How does a binder grip a surface that is both charged and greasy? This site, on a PadR N-terminal domain-containing transcription regulator from Chloroflexota, sets lysines and arginines beside aromatic rings and small hydrophobic groups. Covering the hydrophobic parts pays, but any polar group stripped of water needs a new partner.

The target sequence is: MRRRPGALLSIEASLLQAGLQLRLQGTPEFHGFMIAKEIKHQKEAKRYVTQGTLYRALNRMENAGLLTSRWEDPEISEREGRPRRRLYQVTASGEQALAKAKQTTPDRPQGLETRKAEN

The starting binder, a nanobody, is: QVQLQESGGGLVQAGGSLRLSCAASGTTLDDYLTGWYRQAPGKERELVAGIDLFDGTKYADSVKGRFTISRDNAKNTVYLQMNSLKPEDTAVYYCAVGEDEYGRFTLNMNYWGQGTQVTVSS

Here is the predicted structure of the unmutated complex.
Amino acid sequence: MRRRPGALLSIEASLLQAGLQLRLQGTPEFHGFMIAKEIKHQKEAKRYVTQGTLYRALNRMENAGLLTSRWEDPEISEREGRPRRRLYQVTASGEQALAKAKQTTPDRPQGLETRKAEN
Amino acid sequence: QVQLQESGGGLVQAGGSLRLSCAASGTTLDDYLTGWYRQAPGKERELVAGIDLFDGTKYADSVKGRFTISRDNAKNTVYLQMNSLKPEDTAVYYCAVGEDEYGRFTLNMNYWGQGTQVTVSS
């Protein structure tokens, strides 16, 4: 691992962003191929992702609590004639990790006093 | 509906070359794993070469160094360049696309073409 444990790697941030996008589209659980396609369609992510690095990132992020997972019902995979899929969801910790990583963007003010929510 | 059409097969002398094409309609090949498989008479269908979502490639040991898979997204087409052909390469070649989440090229691919015959004479 090139980064310290707990730091959000570029692929991990891309995964969390893609997973939250899928949730907004009505698909809160995703399997590896769904998330791979979502990441591939995002302009910034494509140059540092491989199938292998994606799979390892999913495992690492689940172990870190940024994702949870479950196996799909085996009846579904048997009907479709394919191996069972691992279904992932972004956790609250995953959302918080992504939000924290974004705090360094120039479009996010720092140190503001108490204000009403507005436009 | 997804359709895959192979072309470029035929009869060729040993040592020769062929380029197979797999043109897709009803989908974008860039969104799938795409593999070339082959089946010789009396044998099981086997993976020859595959290209994944992120342009990673995989080859059967028997064709490494001789065959090259590539994808042209503008033409929605995947190619198999076959050089230094041997009589053992004689088979029906199939294009297939799949959605395996681990990037595996299995026989459980989602869509298959009808196949194109390659015959390599000695």

All structures and binding outcomes here come from computation, and none has been measured. Residues are numbered sequentially along each chain, without an antibody numbering scheme. Every swap is made in the binder, and each step is compared with the parent sequence, the best design up to that point.

## Step 1: Gly98 and Asn108

The model says Gly98 to Gln with Asn108 to Phe weakens the interface. In the parent, these CDR3 residues only graze the target, Gly98 at Phe33 and Asn108 at Gly81 and Pro83. Both swaps add bulk, but the variant has no reliable pose to show whether crowding is responsible.

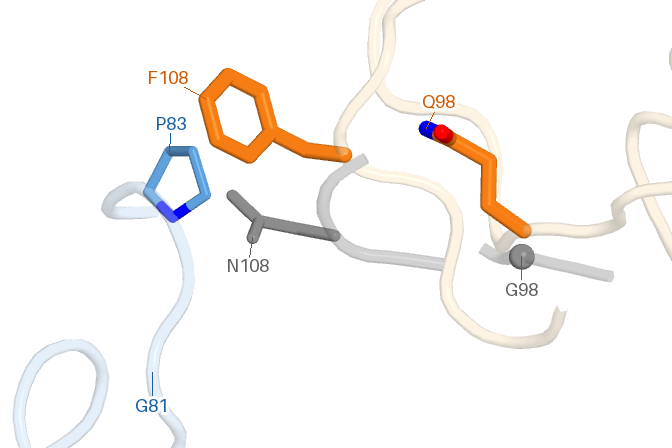
Asn108 to Phe and Gly98 to Gln near target Gly81 and Pro83, with old side chains gray, new ones orange and target residues blue. These views use one predicted model apiece and draw its polar contacts as dashes; only those that persist from model to model count as bonds in the text.

## Step 2: Glu99

As for Glu99 to Ile, the binder is predicted to end up binding worse. This CDR3 glutamate lies against target Phe33 and forms a salt bridge with Lys37. Isoleucine offers hydrocarbon but no charge, which probably matters here, though its placement is uncertain.

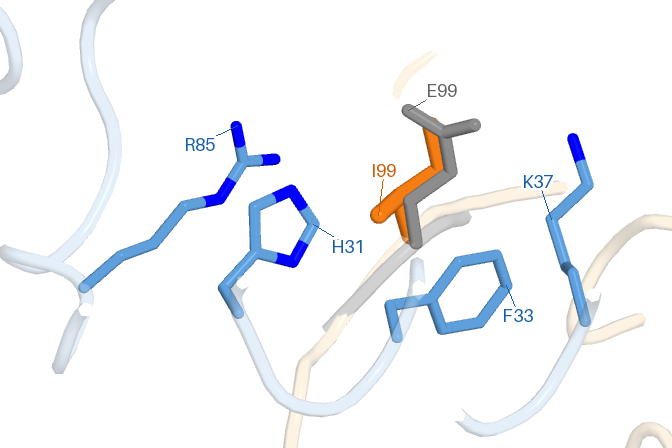
Glu99 to Ile, with target Phe33, Lys37 and Arg85.

## Step 3: Asp30 and Leu53

If Asp30 to Gly and Leu53 to Asn are introduced, binding is expected to weaken sharply. Both original residues hydrogen-bond to target Lys40 through backbone. Asp30, in CDR1, adds a salt bridge, while Leu53, in CDR2, covers target Phe33, Ala36 and Lys40. The variant gives up charge and hydrophobic surface together, and finds no convincing pose.

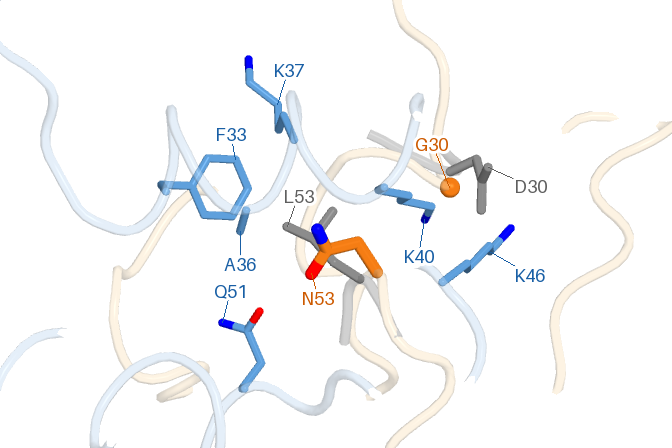
Leu53 to Asn and Asp30 to Gly, overlaid on the parent's pose, with target Phe33, Ala36 and Lys40.

## Step 4: Gly98 and Tyr102

Versus the parent sequence, Gly98 to Ser with Tyr102 to Ser binds worse in the model. Tyr102, in CDR3, rests on target Tyr55, a contact serine is probably too small to replace. With the pose unresolved, the glycine swap is equally a suspect.

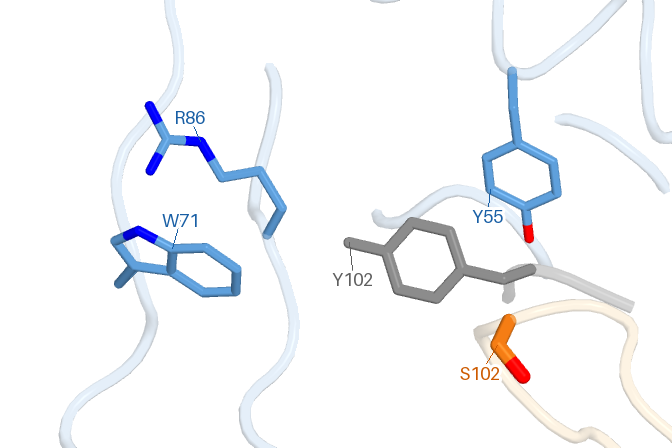
Tyr102 to Ser, with target Tyr55, Trp71 and Arg86.

## Step 5: Asp30 and Asp52

For this binder, Asp30 to Asn with Asp52 to Ser is predicted to be about neutral. Asn30 keeps the backbone hydrogen bond to target Lys40 and trades the salt bridge for another hydrogen bond, suggesting that the charge is dispensable. In CDR2, Ser52 only brushes target Gln51, where Asp52 packs.

Elsewhere, binder Phe54 reaches target Leu54, Asp100 gains a backbone hydrogen bond to target Gln51, and binder Leu33 loosens from target Phe33. The starting design remains the parent.

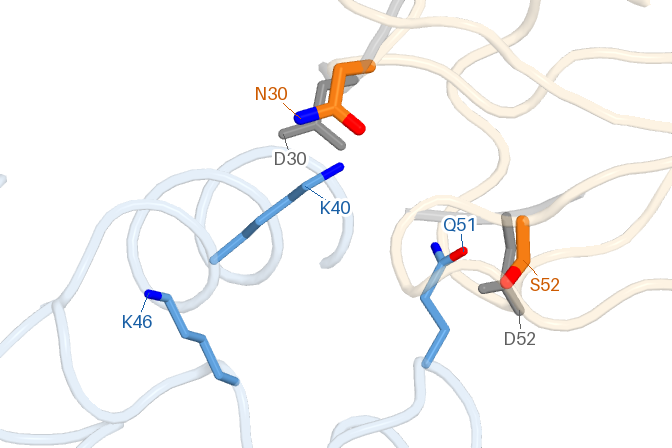
Asp30 to Asn and Asp52 to Ser, with target Lys40, Lys46 and Gln51.

## Step 6: Glu101

The model says Glu101 to Trp weakens the interface. This CDR3 glutamate fits against target Gly32, Phe33 and Arg85 and hydrogen-bonds to the backbone of Arg86. A bulky indole cannot accept hydrogen bonds as a carboxylate does, which may explain why no dependable pose emerges.

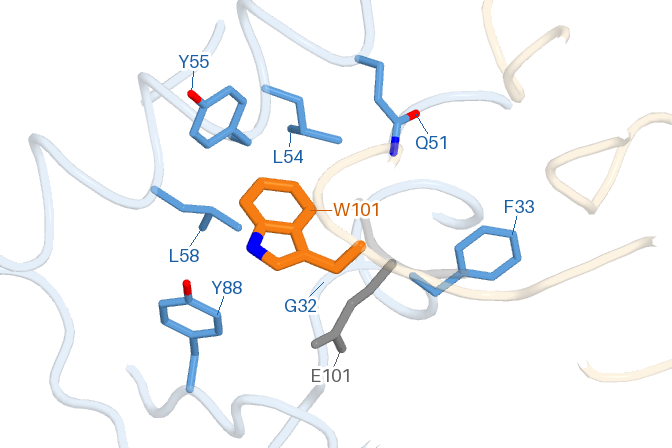
Glu101 to Trp, with target Gly32, Phe33 and Tyr55.

## Step 7: Phe54 and Arg104

As for Phe54 to Thr with Arg104 to Ile, predicted binding ends up far worse. Phe54, in CDR2, sits among target Ala36, Lys40, Val49, Thr50 and Gln51, whereas Arg104, in CDR3, just skims target Pro83. Losing the ring is the likelier cause, but the swaps are not separated and the variant's pose is uncertain.

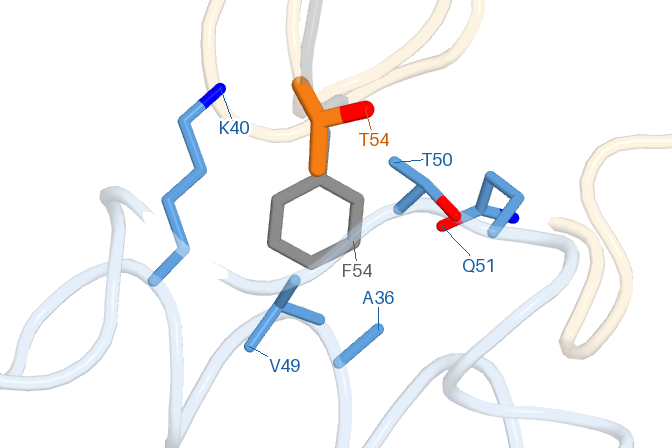
Phe54 to Thr, overlaid on the parent's pose, with target Ala36, Lys40 and Val49.

## Step 8: Asp31 and Glu101

If Asp31 to Thr and Glu101 to Asn are introduced, modelled binding falls steeply. Asp31, in CDR1, hydrogen-bonds to target His41, and Glu101 to the target's Arg86 backbone. Removing both carboxylates may cost those bonds and some attraction to this basic surface, though no trustworthy pose confirms it.

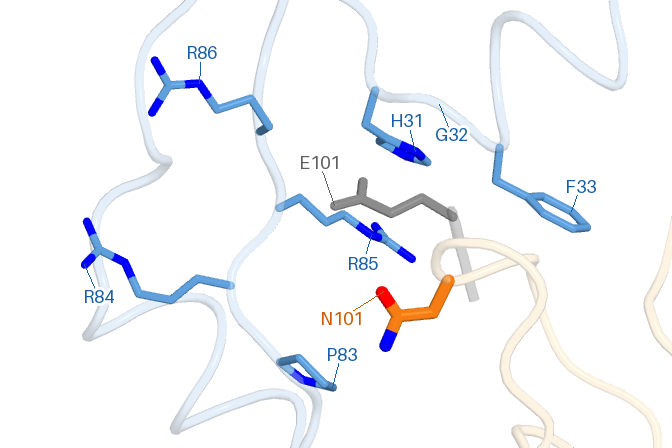
Glu101 to Asn, overlaid on the parent's pose, with target Gly32, Arg85 and Arg86.

## Step 9: Leu53 and Tyr102

Versus the parent sequence, Leu53 to Glu with Tyr102 to Val is predicted to bind much worse. The first swap puts a charge where leucine covers target Phe33 and Ala36, and the second removes the ring from target Tyr55. Either could spoil the packing, and the model cannot place the variant with confidence.

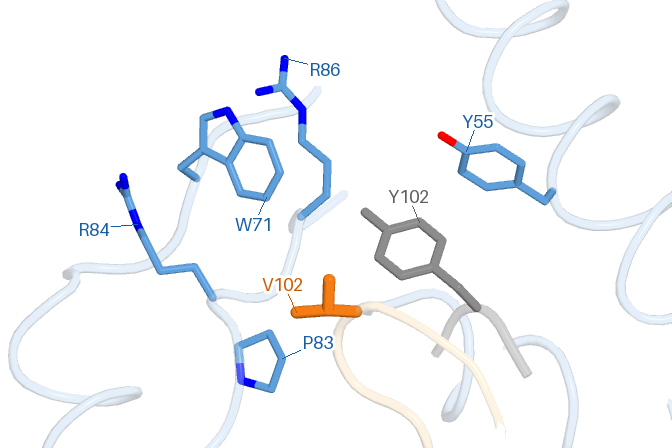
Tyr102 to Val, overlaid on the parent's pose, with target Tyr55 and Trp71.

## Step 10: Glu101

For this binder, Glu101 to Asp greatly helps predicted binding. Shorter by one methylene, the side chain leaves target Arg85 and Arg86. It now lies against target His31 and Gly32, hydrogen-bonding to His31 and to the backbone of Gly32 and Phe33.

Backbone NH groups at the start of a helix often lack partners, and a short carboxylate suits them well. That reading also fits the results with tryptophan and asparagine. Elsewhere, binder Phe54 gains target Leu54, while binder Leu33 eases off target Phe33. This variant becomes the parent sequence.

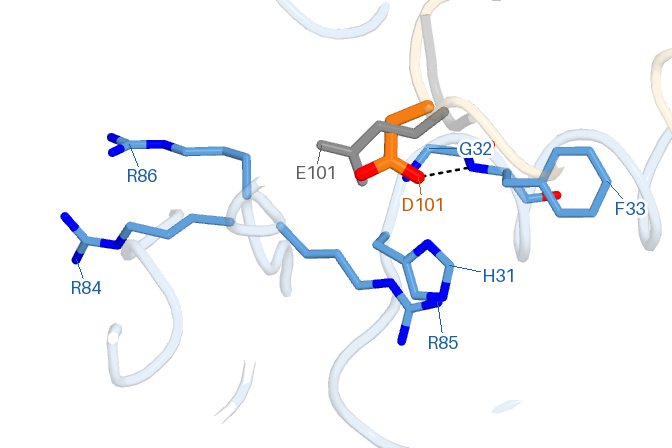
Glu101 to Asp, with target His31, Gly32, Phe33 and Arg86.

## Step 11: Phe54

The model says Phe54 to Tyr severely weakens the interface. The only addition is a hydroxyl, on a ring surrounded by target residues including Ala36, Val49 and Leu54. No firm pose results, perhaps because the pocket has neither room nor a partner for that group.

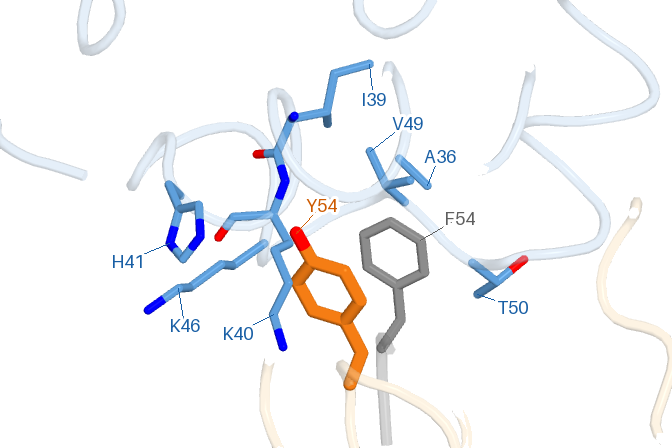
Phe54 to Tyr, overlaid on the parent's pose, with target Ala36, Ile39, Lys40 and Val49.

## Step 12: Asp30 and Phe54

As for Asp30 to Asn with Phe54 to Leu, the binder is computed to bind worse. Asn30 again hydrogen-bonds to target Lys40 in place of the salt bridge. Leucine keeps most of the ring's contacts but loses Lys40. Binder Leu33, Asp52 and Leu53 pick up target Phe33, Gln51 and Lys37, respectively, without making up the loss. Since Asn30 appears in the neutral step 5, an underfilled pocket is the more plausible cause.

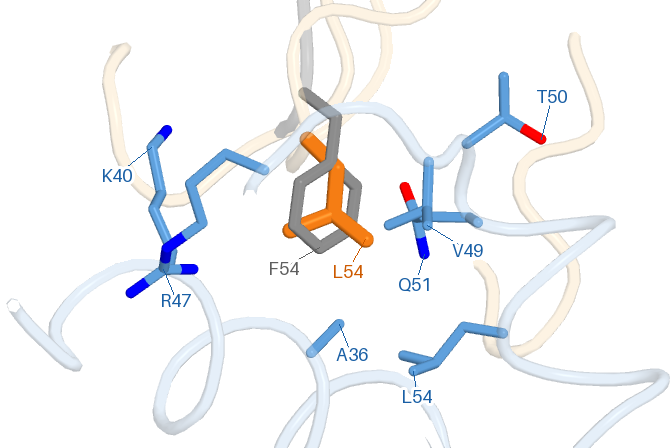
Phe54 to Leu, with target Ala36, Lys40, Val49 and Leu54.

## Step 13: Asp100

If Asp100 to Gly is introduced, binding is expected to weaken greatly. This CDR3 aspartate only brushes target Phe33, and glycine makes no lasting contact. The effects lie elsewhere: Asp101 loses its hydrogen bond to target His31, and Leu53 its backbone bond to target Lys40, although Tyr32 and Tyr102 gain packing on target Phe33 and Trp71. Asp100 may help hold the loop in shape.

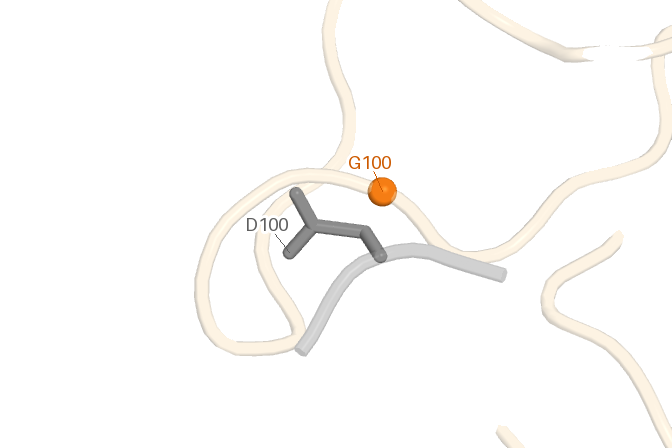
Asp100 to Gly, with no target residue near enough to draw.

## Step 14: Leu33 and Phe54

Versus the parent sequence, Leu33 to Lys with Phe54 to Pro binds far worse in the model. Leu33, in CDR1, lightly touches target Phe33 and Gln51. Lysine brings positive charge toward a basic surface, while proline removes the pocket-filling ring and constrains the backbone. Both are plausible causes, and the pose is unresolved.

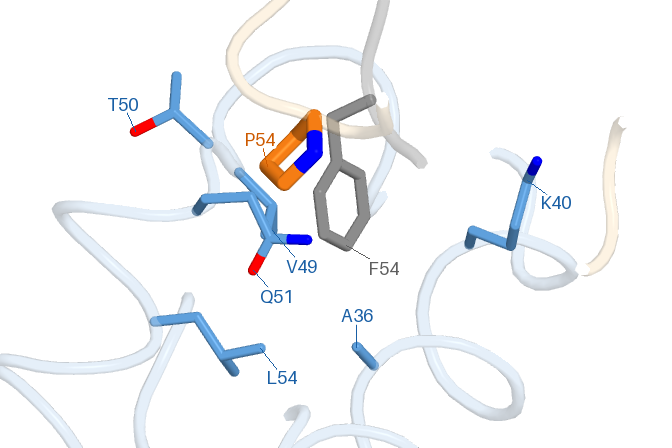
Phe54 to Pro, overlaid on the parent's pose, with target Ala36, Val49 and Leu54.

## Step 15: Asp30

For this binder, Asp30 to Ile strongly hinders predicted binding, leaving no reliable pose. Asparagine can hydrogen-bond to target Lys40 in place of the salt bridge, but isoleucine's side chain cannot. Its branched bulk may also disturb the backbone bond to that lysine.

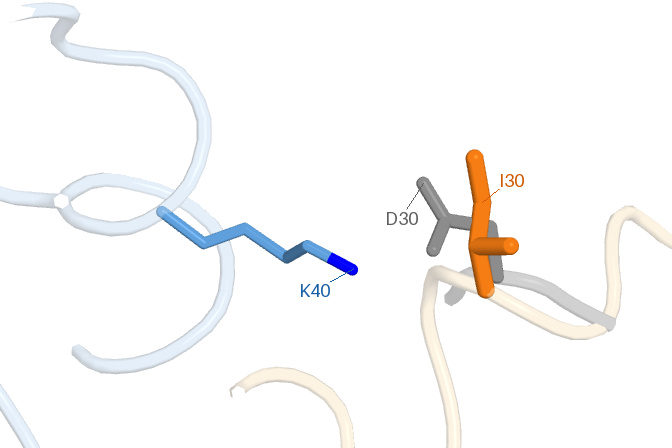
Asp30 to Ile, overlaid on the parent's pose, with target Lys40.

## Step 16: Phe54 and Gly103

The model says Phe54 to Glu with Gly103 to Gln weakens the interface drastically. Glutamate would bury a charge in the largely hydrophobic pocket that holds the ring. Gly103, in CDR3, merely grazes target Gln51, and without a credible pose the glutamine's share cannot be judged.

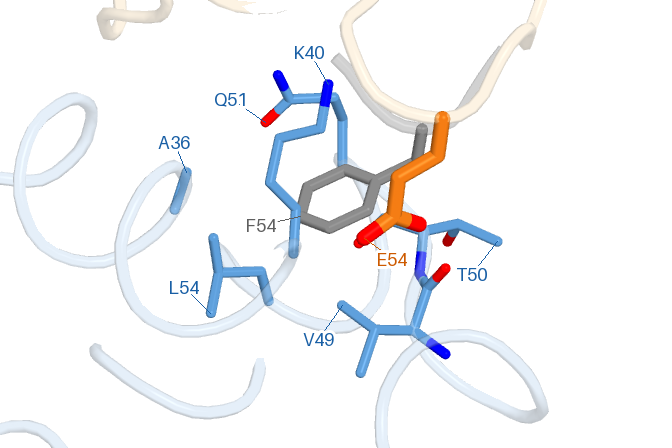
Phe54 to Glu, overlaid on the parent's pose, with target Ala36, Val49 and Leu54.

## Step 17: Gly98

As for Gly98 to Asn, predicted binding ends up much worse. Asparagine grazes target Phe33 just as glycine does. Asp101 even gains contacts with target Tyr55 and Arg85, and framework Arg71 is no longer close to the like-charged target Lys40. The contacts do not explain the loss; perhaps the loop needs glycine's backbone freedom.

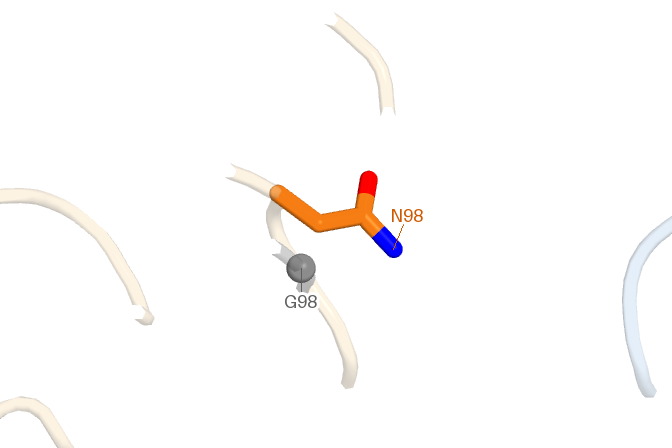
Gly98 to Asn, with no target residue near enough to draw.

## Step 18: Asp30 and Gly103

If Asp30 to Ser and Gly103 to Phe are introduced, binding is predicted to improve. Ser30 gives up the salt bridge but keeps the backbone hydrogen bond to target Lys40. Where glycine hardly reaches the target, Phe103 lies against its Phe33, Ala36, Thr50 and Gln51.

The neighbors adjust. Binder Tyr32 and Leu53 gain target Lys37, and Leu33 returns to target Phe33, while Asp52, Leu53 and Phe54 give up target Gln51, Ala36 and Thr50, respectively. The new ring plausibly fills unused space, but neither swap is tested alone. Both are kept.

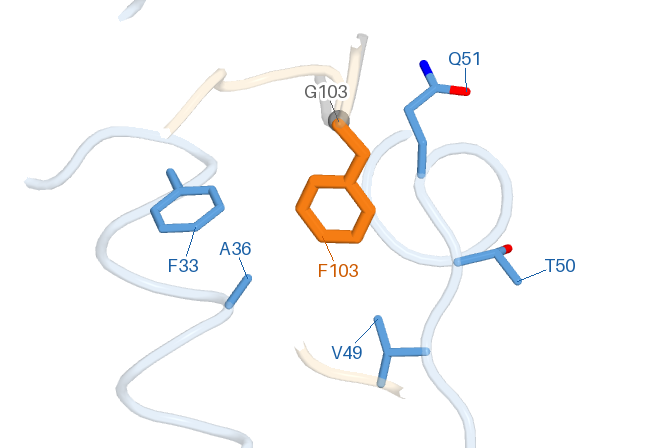
Gly103 to Phe, with target Phe33, Ala36, Thr50 and Gln51.

## What the target asks of a binder

The best design overall carries Asp30 to Ser, Glu101 to Asp and Gly103 to Phe. It has a confidently modelled interface and is predicted to bind far better than the start.

Its sequence is: QVQLQESGGGLVQAGGSLRLSCAASGTTLSDYLTGWYRQAPGKERELVAGIDLFDGTKYADSVKGRFTISRDNAKNTVYLQMNSLKPEDTAVYYCAVGEDDYFRFTLNMNYWGQGTQVTVSS

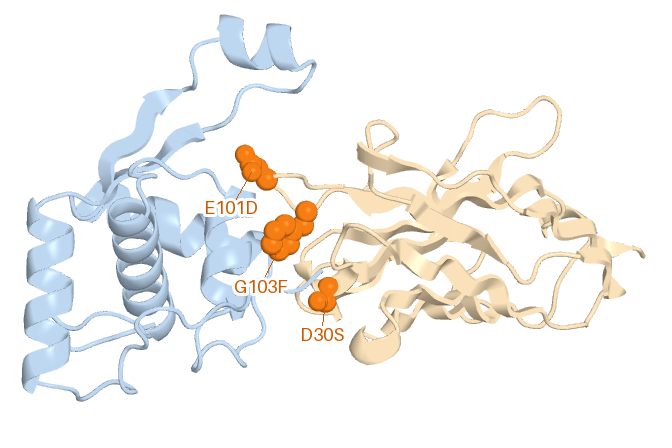
The final complex, with the target pale blue, the binder pale orange and the changed side chains as orange spheres.

The predictions favor a hydrophobic center built from binder Leu53, Phe54 and Phe103, covering the target around Phe33, Ala36 and Val49, with Tyr102 resting on target Tyr55. Position 54 appears to need a plain aromatic ring, since every smaller, polar or hydroxylated replacement belongs to a variant that fares worse.

Around that center, they favor precisely placed polar groups. The clearest is a short carboxylate at 101, meeting target His31 and the backbone of Gly32 and Phe33. Glu99 seems to need its charge, which pairs with target Arg85 in the final model, and Asp31 hydrogen-bonds to target His41. Position 30 accepts a small polar residue, charged or not, that preserves the backbone bond to target Lys40.

The predictions argue against burying charge in the hydrophobic center, or putting hydrophobic bulk at 30, 99 or 101. They also favor leaving Gly98 and Asp100 alone: both hardly touch the target, yet a single swap at either costs a great deal of predicted binding.